Mutating a nanobody against a TetR family transcriptional regulator

A helical protein surface that mixes charged and nonpolar side chains poses a chemical problem: a binder has to cover the nonpolar groups without stranding the charges away from water or a polar partner. The target here, a TetR family transcriptional regulator from Pseudomonadota, presents such a surface to a nanobody.

Target sequence: MAKAMTRAAADTADSTQPQGRIRRENVERILKAAERVFAEAGFAGATMADIAERAGLPKANLHYYFGTKDDLYRAVLDNILRMWLAPIASFTPDADPAETLTAYVTAKMEASRTRPHASKVFANEILHGGTQVERFLAEDLKSLVDAKAAVIDGWVAAGRMAPVDARQFLFMIWAVTQHYADFDIQIRKVLGRRTLTRQDFAAMTAEVLRMVLRAAGLPEPHVAEPQTAETPIDSAQPIL

Starting nanobody: EVQLVESGGGLVQAGGSLRLSCVASGILLLGFELAWYRQPPGNERDWVATIKYGKTDYADSVKGRFTVSRDNAKNTLYLQMNSLEPEDTATYYCWDFLADIWGQGTLVTVSS

The predicted pose of the binder on its target:
């Protein structure tokens, strides 16, 4: 299967040519459709036929690019990881910590807003043991986190941010930002919302940023003004 | 910008060895599917080796002589080529399946 897919892909023209553009567009459509189907139905409940229908492509086209459902699922996970890991590239020794953390948290919250199905696919994989991403976690992610933890440690050593356990700090940022995608039903019900709007995400992002920057001993960015929505229903003063 | 850049090609005598490198920038080389291809002079581009989520696979003509590997810290794909033969003469390309991008290629010439 891998040899057949690899050889078929090799027959594609240069990526800037019309045929290469069509391939990229089809792969993108398939990955987007698969992400949605895997999030809704899980791995076991998803079928290549359903994914093809959602993508608006013949099933044979799916098999041309991805040999099996397992291959497609792994490709979906890889695509999700590339999206999530791109923003951490800005962590460099010379970067300003407050600006860098602000951009990173904002990018993570934007991913939760725009790609909640991606987050749910990954979360479901991890909650079931992460076997499909085991090499990635132990090797690629570990290596990247080790490098970026060293950057954070350097900022602390230079007095440019307050001491944190760098790895735990990154884990907490992931947990708090991804929560807004993975647990959206809980958040919506608690807040009395049918959906989480862009304005809701702006407010939630501001709060996450405030907490992250305070934990790092950094100046808070200009806080977006509170939403112009009406004051929450007044409740008896909570004991806590 | 997203790029793959191959290097390590050159002239080598039959029986010799070369190690090719493919360095990525603007993209992480993750584990789904990365491959090496080669284009002999005047011929079509042929598959050489694939590394896919920790599993490797090779064309019959290079099996046992070539080894594909990755260095995650350097965002680099390698092709170790041993016991080179004149028929291995080609321009070698690396390829990332999901991004659908190729490098510029590096020329390997094996003299008899």

Every structure and binding outcome below is computed, and none comes from measurement. Residues are numbered sequentially along each chain, not by an antibody scheme. Each round mutates the incumbent, the best design so far, and is compared with it.

Round 1 makes F32E in CDR1, and the variant ranks far lower. The original phenylalanine lies against target F66, D71, R74, A75 and D78, and its backbone hydrogen bonds to D78. With glutamate, the model cannot place the binder reliably. Trading a ring for a negative charge beside two aspartates probably both removes packing and adds repulsion.

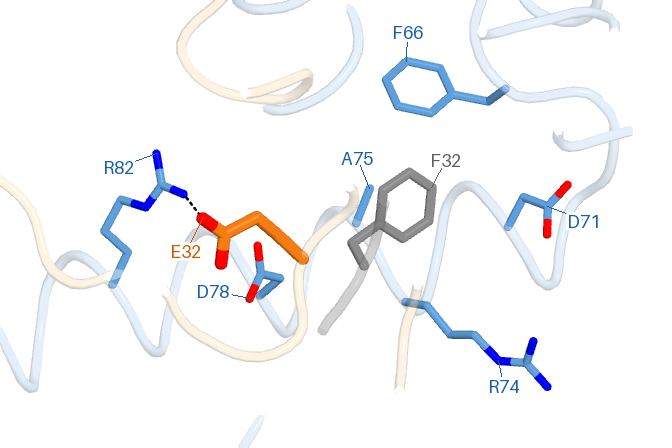
F32E near target F66, D71, R74 and D78, with the old side chain gray, the new one orange and target residues blue. Dashes in these pictures mark polar contacts in a single prediction; the text counts only contacts that most of the models share.

In round 2, I27K/D100L sends computed binding sharply down. Binder I27 in CDR1 only grazes target R82, while D100 in CDR3 contacts target R23 and R24 and forms a salt bridge with R23. The variant has no dependable bound arrangement. Both mutations make the binder more positive near arginines, a plausible cost that cannot be assigned to either alone.

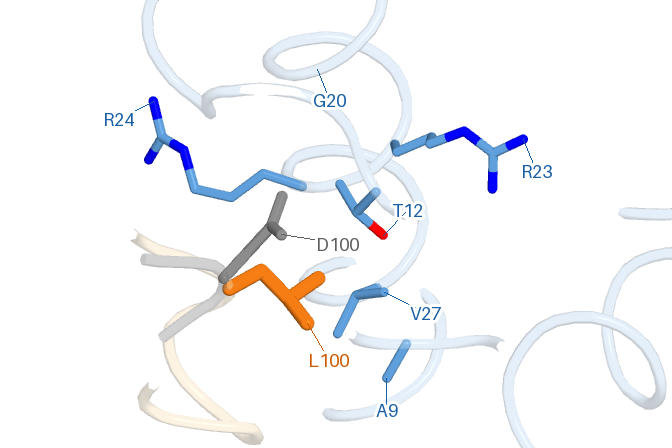
D100L near target R23, R24 and V27.

Round 3 introduces L98N in CDR3 and leaves the ranking about level. Leucine rests against target D78 and R82, whereas asparagine only brushes that area. The binder shifts, losing some packing by L28 and L30 but gaining F32 contacts and a hydrogen bond from its G31 backbone to target D140. These changes may offset each other, and the mutation is not kept.

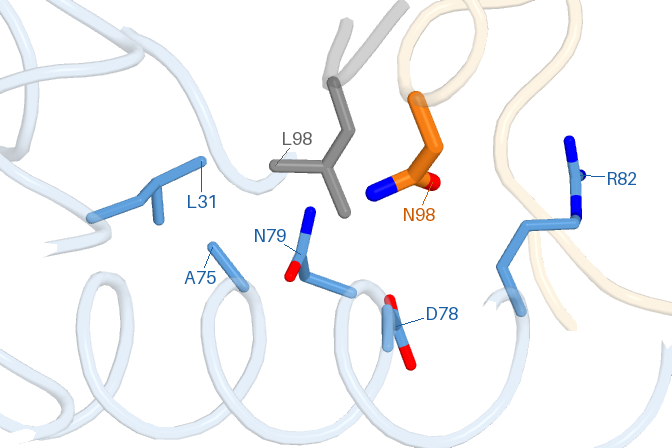
L98N near target A75, D78, N79 and R82.

With L30K/E33Y/K52H in round 4, the nanobody is much less likely to bind, by the model. Beforehand, L30 in CDR1 sits among target D78, L81, R82, F136 and D140, binder E33 skims target M5 and T6, and K52 in CDR2 pairs with target D71. No reliable complex emerges afterward. Placing a charge in a partly nonpolar patch or losing the salt bridge could each contribute.

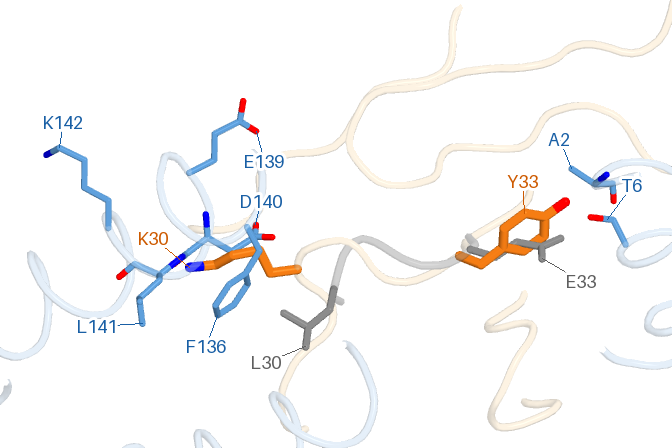
L30K/E33Y laid onto the earlier design's pose, near target T6, F136 and D140.

Round 5 tests L30M, and computed binding is essentially unchanged. Methionine keeps target F136 and D140 but exchanges D78, L81 and R82 for L85 and L144, while binder R70 loses its salt bridge to D140. The position appears to tolerate another nonpolar side chain. The starting design remains the incumbent.

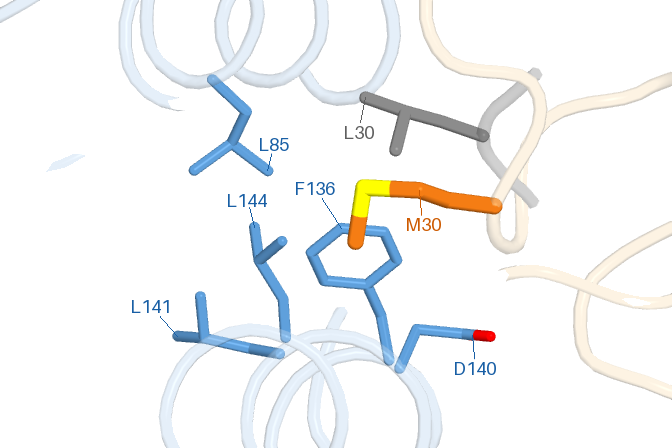
L30M with the old binder laid onto the new pose, near target L85, F136, D140 and L144.

Round 6, E33M/Y53V, is predicted to diminish binding greatly. Binder E33 has only marginal contacts, but Y53 in CDR2 leans on target R74, and the variant cannot be docked with confidence. Valine may be too short to replace an aromatic ring against arginine, although the two mutations are not separated.

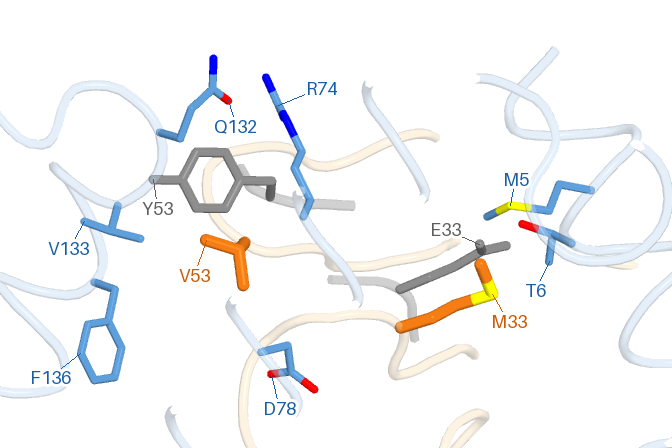
E33M/Y53V near target M5, T6, R74 and D78.

In round 7, D96G in CDR3 ranks far below the incumbent. The aspartate forms a salt bridge with target R82, and without it the model finds no trustworthy placement. The lost charge pair is a likely cause, though glycine may also loosen the loop.

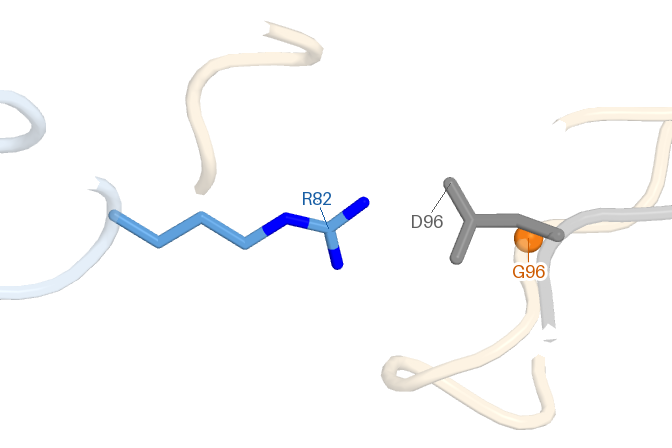
D96G near target R82.

Round 8 makes F97V in CDR3, and computed binding goes up. Phenylalanine contacts target R23 and F66, with a backbone hydrogen bond to R23, while valine only grazes M5 and R23. That local loss does not explain the gain, which may come from a shift of the binder. Its G31 backbone bonds to target D140 and its F32 reaches target L81 and R82, as its L30 leaves them. A similar shift brings no gain in round 3, so this reading is tentative. F97V becomes the incumbent.

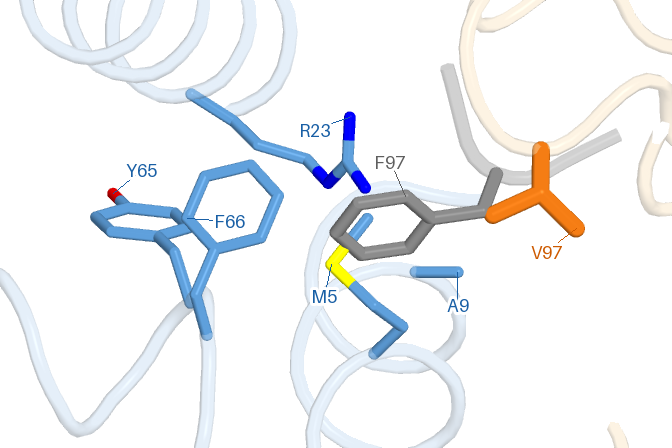
F97V near target M5, R23 and F66.

Round 9 applies E33H/D57E/V97F and ranks higher than that incumbent. The restored F97 meets target F66 again, binder position 33 trades a faint contact with target A2 for one with D78, and position 57 in CDR2 has no stable contact before or after. The pose shifts, returning binder L30 to target L81 and R82. Removing a negative charge near D78 may help, but no mutation is isolated. The new incumbent differs from the start only by E33H/D57E, so valine at 97 is not needed to outrank the start.

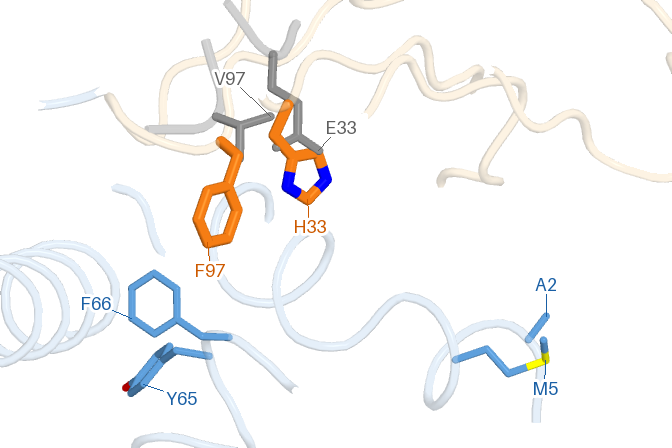
E33H/V97F near target A2, M5, Y65 and F66.

In round 10, Y53H/D100Q is predicted to boost binding. Binder Y53 contacts target R74 and hydrogen bonds to the backbone from Q132 to R135, whereas histidine keeps R74 and bonds to D78. Binder position 100 leaves target T12 to lie against R24 and V27. As the pose shifts, binder L28 gains target A86, while binder L30 again loses L81 and R82. A compact polar ring plausibly suits the neighboring arginine and aspartate, though either mutation could supply the gain. Both are carried forward.

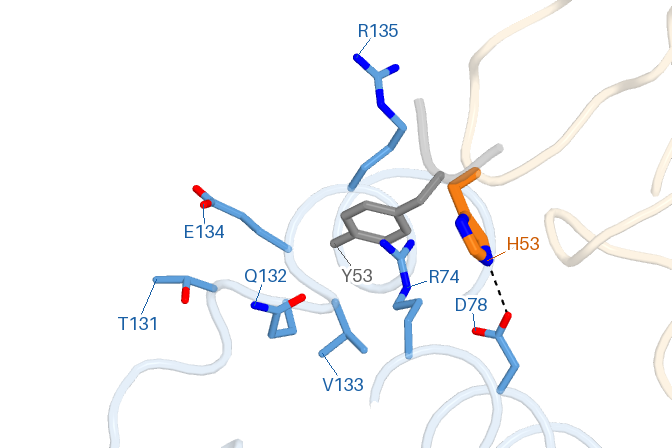
Y53H near target R74, D78 and Q132 through R135.

Round 11 changes CDR1 with I27A/L28I/L30I, and the variant ranks lower. A27 sits more firmly against target R82 than I27 does, and I30 retains target F136 and D140. However, position 28 swaps target A86 for L144 and loses its backbone hydrogen bond to R82, and binder G31 loses its bond to D140. Isoleucine branches close to the backbone and may distort the loop. The incumbent stands.

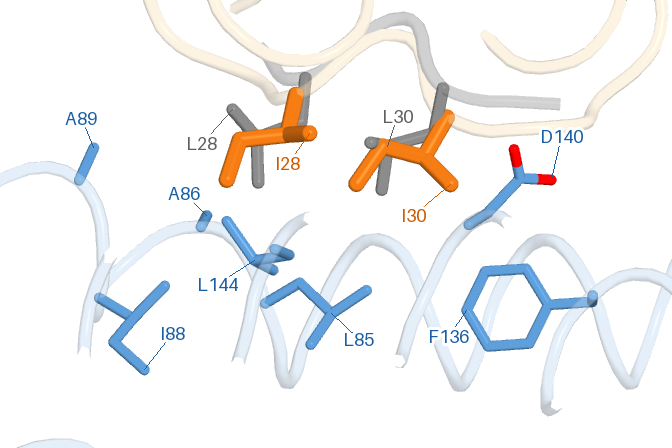
L28I/L30I near target L85, F136, D140 and L144.

With L98F/I101T in CDR3 in round 12, computed binding goes down steeply. F98 keeps target D78, N79 and R82 and adds L31 and A75, while T101 replaces packing against target S15 with a hydrogen bond. Yet binder L28 and G31 both lose their backbone bonds to the target. The larger ring may lever CDR1 out of position, though its effect is not isolated. Neither mutation is kept.

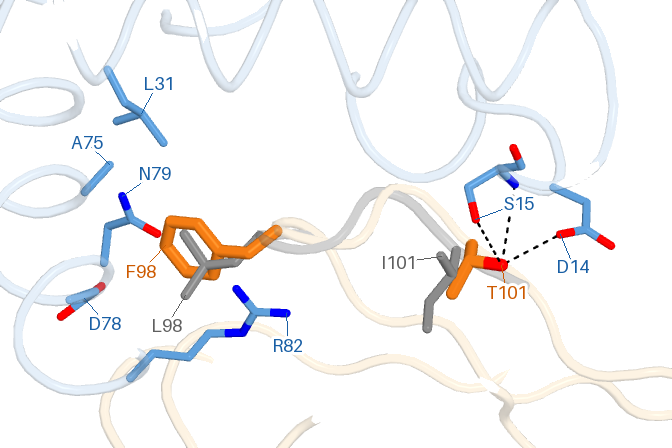
L98F/I101T near target S15, L31, A75, D78 and R82.

Round 13, L28Y/H53I, leaves the nanobody far less likely to bind, by the model. Y28 reaches target L144 but loses A86 and the backbone bond to R82. I53 stays against target R74, but its side chain cannot hydrogen bond to D78. The pose shifts and binder G31 releases target D140, suggesting that the new packing fails to repay the lost polar bonds. The incumbent is retained.

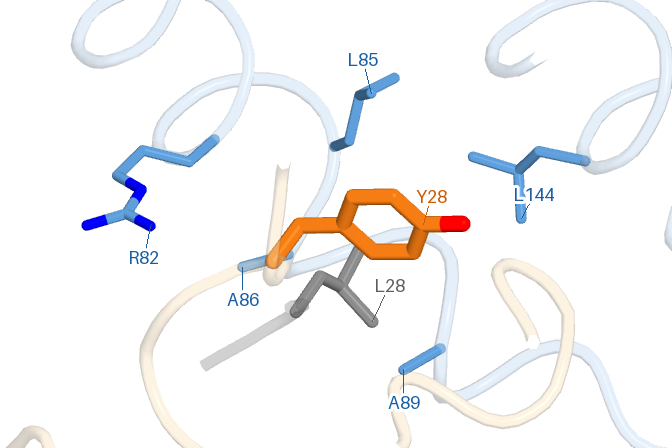
L28Y near target R82, L85, A86 and L144.

Round 14 makes L29F/G31R in CDR1 and ranks far lower. Binder L29 only brushes target R82, whereas G31 supplies the backbone bond to target D140. The variant yields no reliable complex. Although arginine could pair with aspartate in principle, the loop may need glycine's small size and flexibility, or may lack room for phenylalanine.

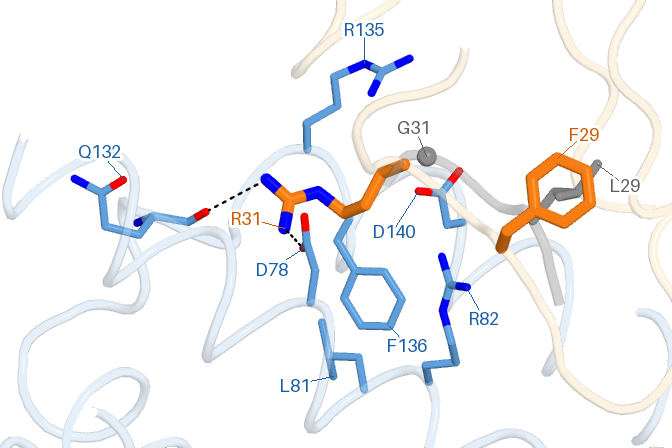
L29F/G31R near target R82, F136 and D140.

The best design overall comes from round 10. It carries E33H/Y53H/D57E/D100Q and ranks far higher than the start, with a confidently predicted interface.

Final nanobody: EVQLVESGGGLVQAGGSLRLSCVASGILLLGFHLAWYRQPPGNERDWVATIKHGKTEYADSVKGRFTVSRDNAKNTLYLQMNSLEPEDTATYYCWDFLAQIWGQGTLVTVSS

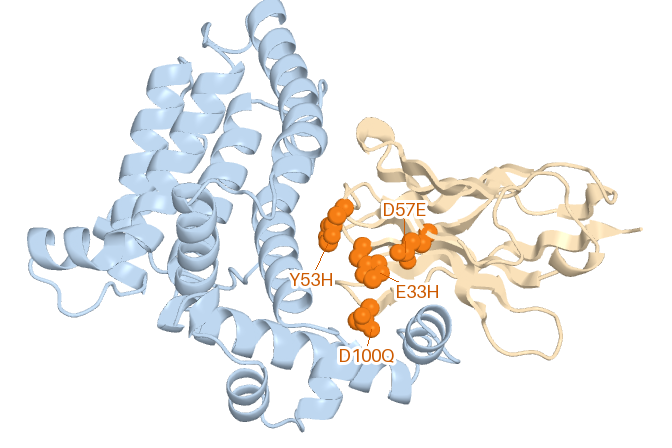
The final complex, with the target pale blue, the binder pale orange and the side chains of E33H/Y53H/D57E/D100Q as orange spheres.

The predictions favor a CDR1 that combines nonpolar packing with backbone hydrogen bonds. This means leucine at 28 against target L85 and A86, leucine or methionine at 30 against F136, glycine at 31 bonding to D140, and phenylalanine at 32 against L81, R82 and F136. They also favor aspartate at 96 opposite target R82. H53 bonding to target D78 and Q100 against target R24 and V27 are supported as a pair, as are H33 and E57. Position 98 accepts leucine or asparagine, and both phenylalanine and valine at 97 occur in improved designs. In the framework, D46 and R70 form salt bridges with target R7 and D140, while Y37, W47 and W102 cover the target's N-terminal segment.

The predictions disfavor glutamate at 32 and glycine at 96. With less certainty, because the mutations come in groups, they also disfavor positive charge in CDR1, aliphatic residues at 53, and added bulk or branching that gains contacts at the expense of the CDR1 backbone hydrogen bonds.